Interviewer: The target is the putative methyltransferase TehB, or one domain of it: MSHLRIPKNWTIQRSTAFFTKENVPPVLLSHHNTAKDVFGQLCVMEGQVVYYGFANSTATEPEVRVEINAGQFATSPPQYWHRIELSDDAQFNINFWSDADKKSEVLFSGKK

The starting minibinder is: QQEEEDLSALLYFFSPVFAIIRRRGGGRSEREIVREIVESLRDFMNEANDEDPPVVVYNREDFMEYFLRRR

This is the structural model for those sequences.
Amino acid sequence: MSHLRIPKNWTIQRSTAFFTKENVPPVLLSHHNTAKDVFGQLCVMEGQVVYYGFANSTATEPEVRVEINAGQFATSPPQYWHRIELSDDAQFNINFWSDADKKSEVLFSGKK
Amino acid sequence: QQEEEDLSALLYFFSPVFAIIRRRGGGRSEREIVREIVESLRDFMNEANDEDPPVVVYNREDFMEYFLRRR
């Protein structure tokens, strides 16, 4: 996996609304990955979101565990298999980065 | 094509930077303010030093300091 470097022409193509346990899309809570050429930026306003990264679509044990607390944000690389877990009081959103000169037609390429 | 993008969460999370840009005047629209925030975020996140993890966690306060120092 190459060093994460956001190219100069990339911008936030989509910014989601506020998510909590009440409205979080279920896909985020199970194994999924982002499309080729899309970075996710997860911003946590309250509580905690735990990010689990996996070596492949079928791995059951995470190789990465990252806690993202209120006031922090994290980037999720393209095509990386992951899922999240939310604390009871979690509030967050996701900004999706891609090339400003290309429309991103798919934000997620795989899911369970 | 998507409907009008909801920027409320982005602007809420980065509200200290938003306030600084707005205070500078000039009658900037929300889209212009967001563009400036996005440009600064890209530069901030790309200022990685000897790190190569698959997932990088950043502190909003560190970005705020970066934004202020750049000015």

Where do they meet?

Designer: The binder's first two helices and a long loop cover target strands bearing I12, C43, F73 and W97, and reach the target's N-terminal stretch. Every structure and outcome here is predicted, not measured.

Interviewer: Round one makes D6I, Y12Q, V38I and E51P. Binder D6 and E51 only graze the target, Y12 touches target F18 and M45, and V38 touches target T11, I12 and W97. Is binding worse or better?

Designer: Predicted to be better, so this becomes the running best. Binder I6 lies along target I12 through S15, Q12 keeps F18, and I38 keeps I12 and W97. The new nonpolar packing at position 6 may help, though no edit is isolated.

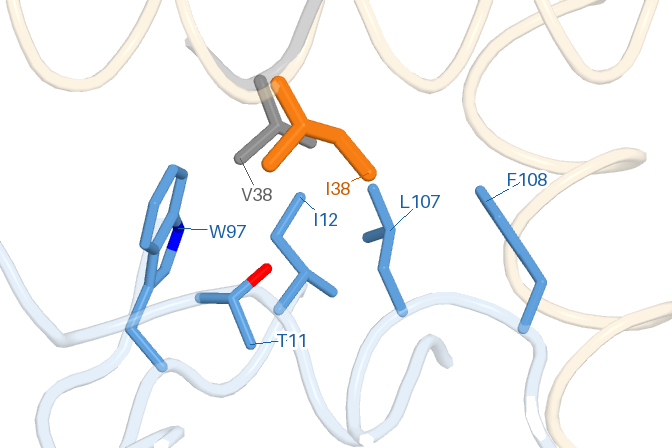
V38I near target T11, I12 and W97, with the old side chain gray, the new orange and target residues blue. The close-ups each come from a single predicted structure, whose polar contacts are dashed; the text counts only contacts that most of the models share.

Interviewer: Next come V34E, M45Y, N46L and P51S. Binder M45 rests on target I6, F73 and W97, N46 hydrogen-bonds to target I6's backbone, and the others contribute little contact. How would the interaction change?

Designer: It is expected to weaken. Y45 adds hydrogen bonds to target Q41 and T75, but leucine's side chain cannot replace N46's bond, a possible cost.

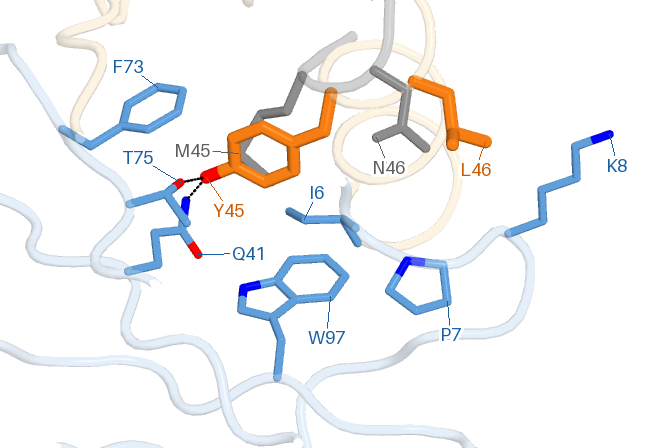
M45Y and N46L near target I6, K8, Q41, T75 and W97.

Interviewer: Consider F13D, R35K, P53K and N59M. Binder F13 covers target F18, C43, V44, M45 and F73, and N59 hydrogen-bonds to target Q72. The others are peripheral. Worth it?

Designer: Probably not; predicted binding falls sharply, with no reliable placement of the binder. Putting a charge against that hydrophobic patch is the likeliest cause.

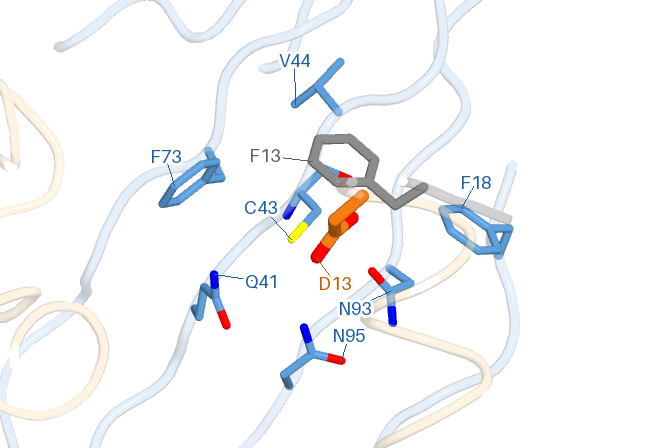
F13D, overlaid on the earlier pose, near target F18, C43 and F73.

Interviewer: Take A9L, F13V and N46H. Binder A9 brushes target S15 and F18, F13 covers that patch, and N46 bonds to the target backbone. Worse or better?

Designer: Worse, as modelled. H46 keeps the bond and L9 gains packing, but V13 misses target V44 and F73, and binder I6 loses most of its contacts. Valine may be too small.

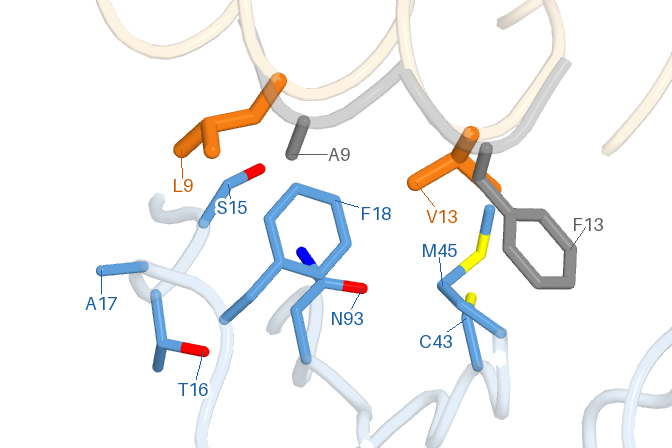
F13V and A9L near target S15, F18, C43 and M45.

Interviewer: Binder V34 has no lasting target contact. What would V34I do?

Designer: Probably nothing to predicted binding. Isoleucine finds no steady partner either, and we keep valine.

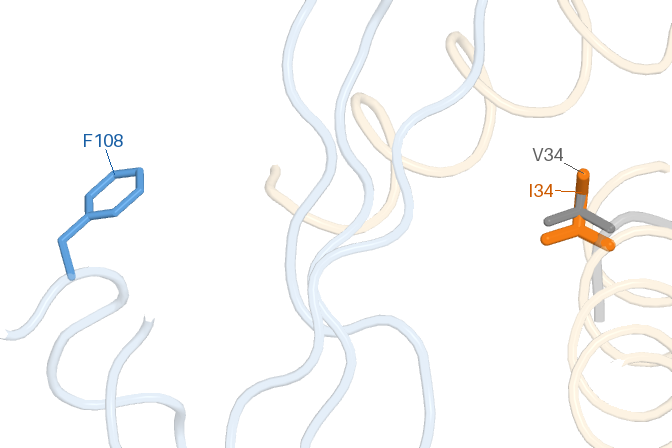
V34I with target F108.

Interviewer: Binder V55, in the loop, touches target Y51 and V66. Is V55I worthwhile?

Designer: Not for binding; no change is expected, so it is left out. I55 also reaches target V64 and Y80, but binder V56 loses its backbone bond to target T75, perhaps offsetting that.

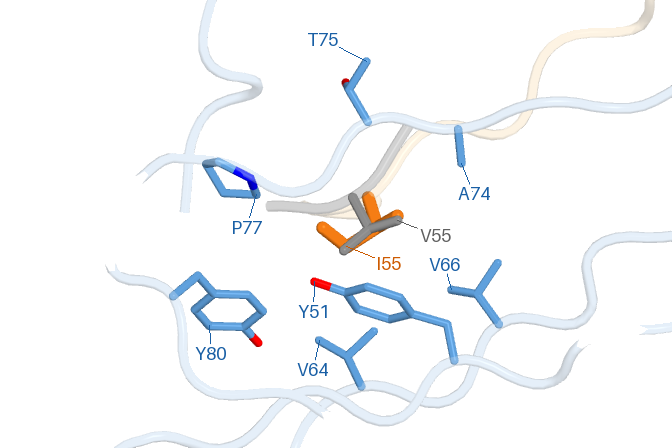
V55I near target Y51, V64, V66 and Y80.

Interviewer: Now E3R, A9Q and Y58A. Binder E3 is clear of the target, A9 skims it, and Y58 packs and pairs backbones with target F73. Worse or better?

Designer: Worse, by prediction. A58 keeps both interactions and Q9 meets target S15, T16 and F18, but binder I38 slips off target I12 and the loop loses contacts. The responsible edit is unclear.

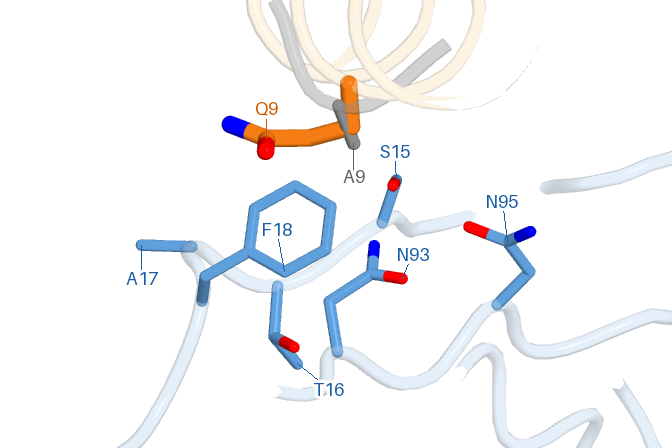
A9Q near target S15, T16 and F18.

Interviewer: How would Y58M alone, at that same contact with target F73, change things?

Designer: Predicted binding stays about level, and tyrosine remains. M58 preserves the packing and backbone bond, suggesting the ring is dispensable.

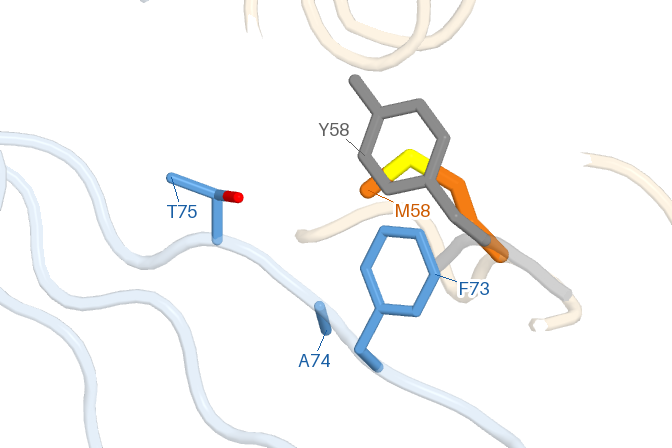
Y58M beside target F73, A74 and T75.

Interviewer: What about I6M, F13G, A48Y and V57F? Binder I6 lines target I12 through S15, F13 covers the hydrophobic patch, V57 touches target Q72, and A48 is free. Worth it?

Designer: Probably not; a large loss is predicted, with no dependable pose. Glycine removes the ring and tends to destabilize helices, making it the main suspect among these edits.

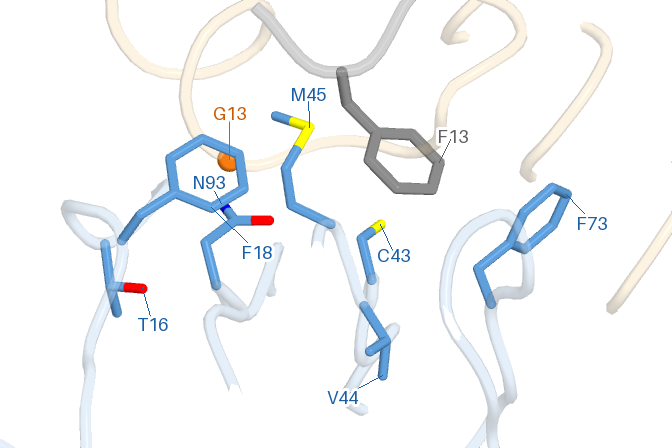
F13G, overlaid on the earlier pose, near target F18, C43 and F73.

Interviewer: Binder P53 just brushes target S2 and H3. Is P53R worse or better?

Designer: Better in the prediction, and it joins the running best. R53 has no steady target contact, while binder M45 gains target Q41 and T75. Removing proline might let the loop resettle, but the contacts offer no clear explanation.

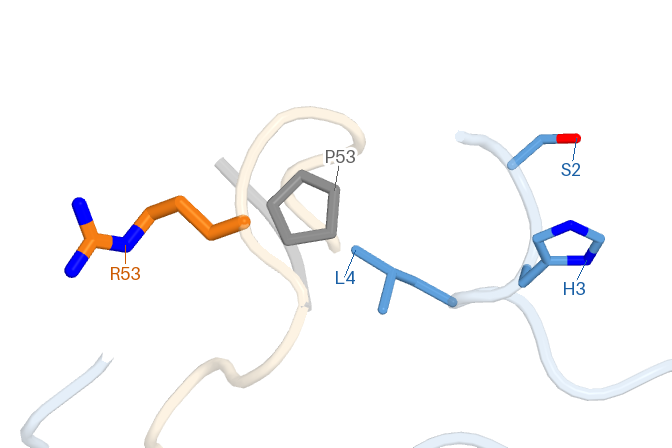
P53R near target S2, H3 and L4.

Interviewer: Next are R42S, N46M, R53F and V57Y. Binder R42 packs against target I6, K8 and W97 and bonds to the backbone of K8 and W10. N46 bonds to target R5 and I6, V57 touches target V66 and Q72, and R53 is free. What happens?

Designer: The modelled interaction weakens. F53 and Y57 add packing, but S42 and M46 give up those hydrogen bonds, which probably matter more.

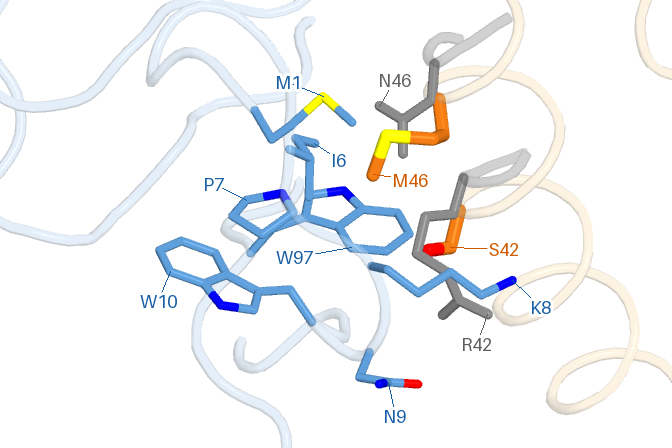
R42S and N46M near target I6, K8, W10 and W97.

Interviewer: Consider Q12F, I38L and P51K. Binder Q12 touches target F18, I38 sits on target T11, I12 and W97, and P51 has no steady contact. Worthwhile?

Designer: Probably not; binding is predicted to fall. F12 adds target M45, but binder F13 loses target F18, and L38 loses target T11. A ring at 12 may disturb its neighbour, though that isn't isolated.

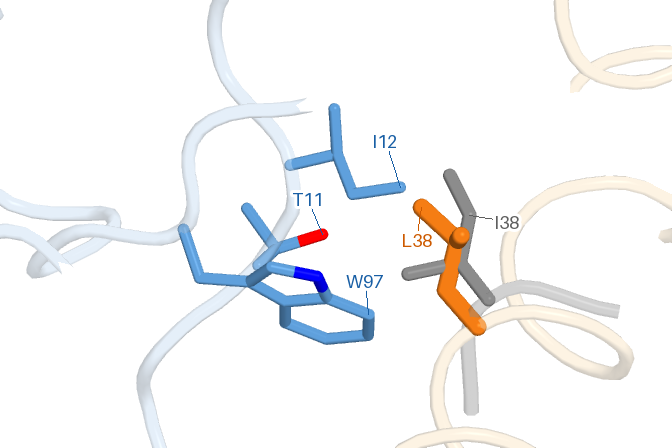
I38L near target T11, I12 and W97.

Interviewer: Binder E5 grazes target S15. Worse or better with E5S?

Designer: Neither; predicted binding is essentially unchanged, so E5 stays. Serine makes the same glancing contact.

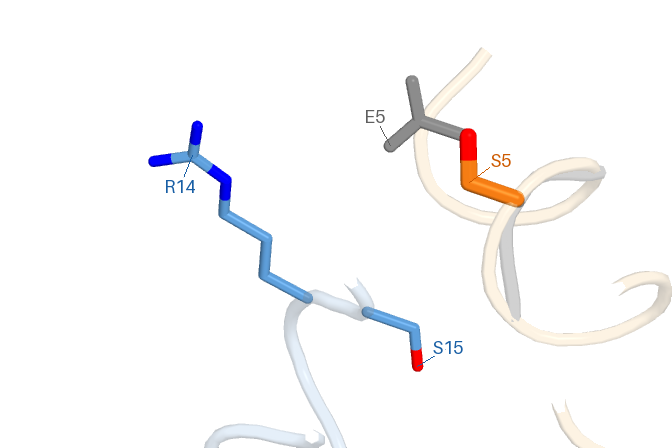
E5S near target R14 and S15.

Interviewer: Now A19E, N49L and V56T. Binder A19 is off the interface, N49 bonds to target L4's backbone, and V56 skims target F73 through T75. How would the interaction change?

Designer: It is expected to strengthen, and these edits enter the running best. L49 packs against target L4 and R5, while E19 and T56 add no contacts. Nonpolar packing plausibly suits that spot, but the credit cannot be separated.

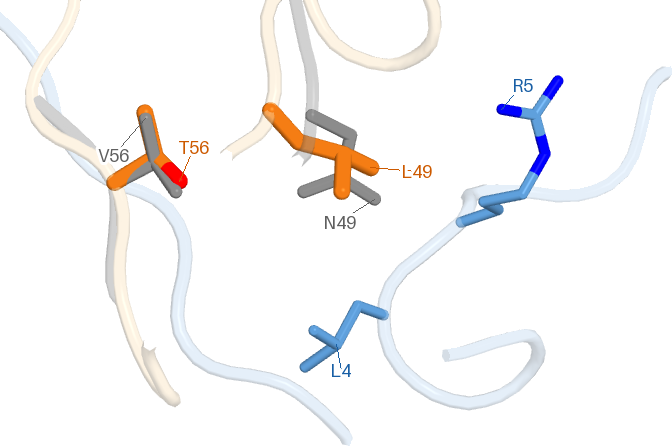
N49L and V56T with target L4 and R5.

Interviewer: Take A9L, F13Y and I38F. Binder A9 still only brushes the target, F13 covers its patch, and I38 meets target T11, I12 and W97. Worth it?

Designer: Probably not; weaker binding is predicted. Y13 adds bonds to the backbone of target V44 and Q72, and F38 keeps its partners. But binder I6 loses target R14 and S15, and R42 loses its bond to target W10. The added bulk may shift the helices.

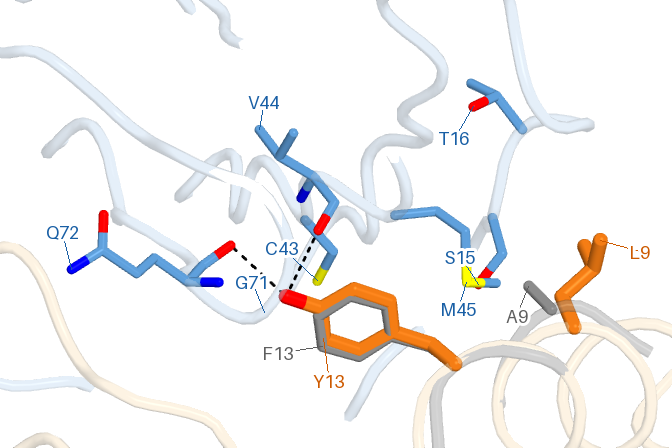
F13Y and A9L near target S15, C43, V44 and Q72.

Interviewer: Then L10F, R42W, L49V and P54A. Binder L10 touches target I12, R42 bonds to target K8 and W10, L49 meets target L4 and R5, and P54 meets target V64 and Y80. Worse or better?

Designer: Computed to be worse. F10 and V49 keep their partners, but A54 loses target V64, and binder I6 loses most of its packing. W42 bonds to target I6 and P7 instead, perhaps a poor substitute for arginine's arrangement.

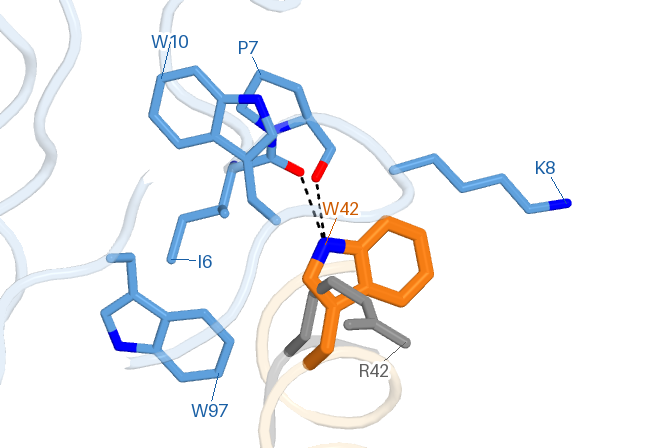
R42W near target I6, P7, K8, W10 and W97.

Interviewer: What would Q12R, L41I and N46H do? Binder Q12 touches target F18, L41 spans target F73 and W97, and N46 bonds to target R5 and I6.

Designer: They are predicted to weaken binding. R12 gains a bond to target Q91, but I41 loses target F73, and H46 here loses its hydrogen bonds. Either loss could contribute.

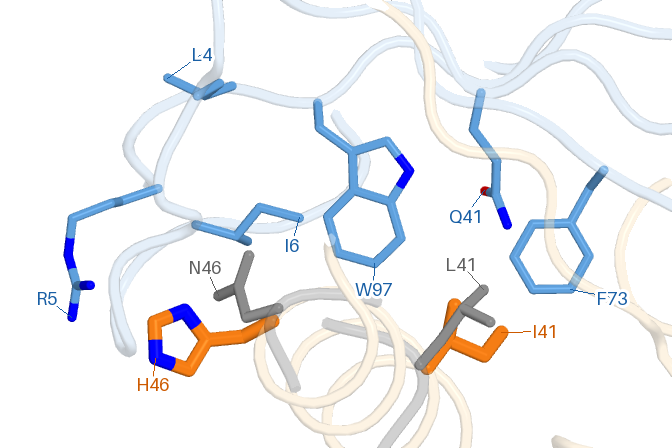
N46H and L41I near target R5, I6, F73 and W97.

Interviewer: Which design comes out best overall?

Designer: The one from round fourteen, carrying D6I, Y12Q, A19E, V38I, N49L, E51P, P53R and V56T. Its predicted binding is far better than the start's, with a confidently modelled interface: QQEEEILSALLQFFSPVFEIIRRRGGGRSEREIVREIIESLRDFMNEALDPDRPVTVYNREDFMEYFLRRR

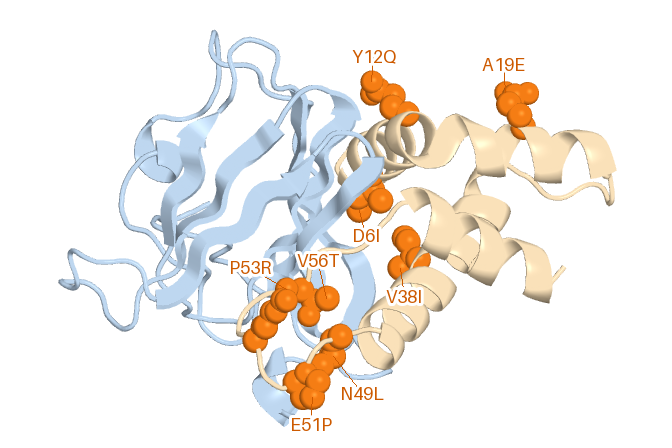
The final complex, with the target pale blue, the binder pale orange and changed side chains as orange spheres.

Interviewer: So what does this target want?

Designer: The predictions favor a hydrophobic core: binder F13 on the patch around target F18, C43 and F73, with I38, L41 and M45 around target W97. They favor aliphatic side chains at the edges, binder I6 and L49, and hydrogen bonds from binder R42 and N46 to the target's N-terminal backbone. Binder 58 and 60 pair backbones with target F73 and G71, and arginine beats proline at 53.

They argue against replacing F13, especially with aspartate or glycine, swapping R42 or N46, or enlarging A9, although those lessons all come from combined edits. Extra contacts are no guarantee of a predicted gain when established ones slip.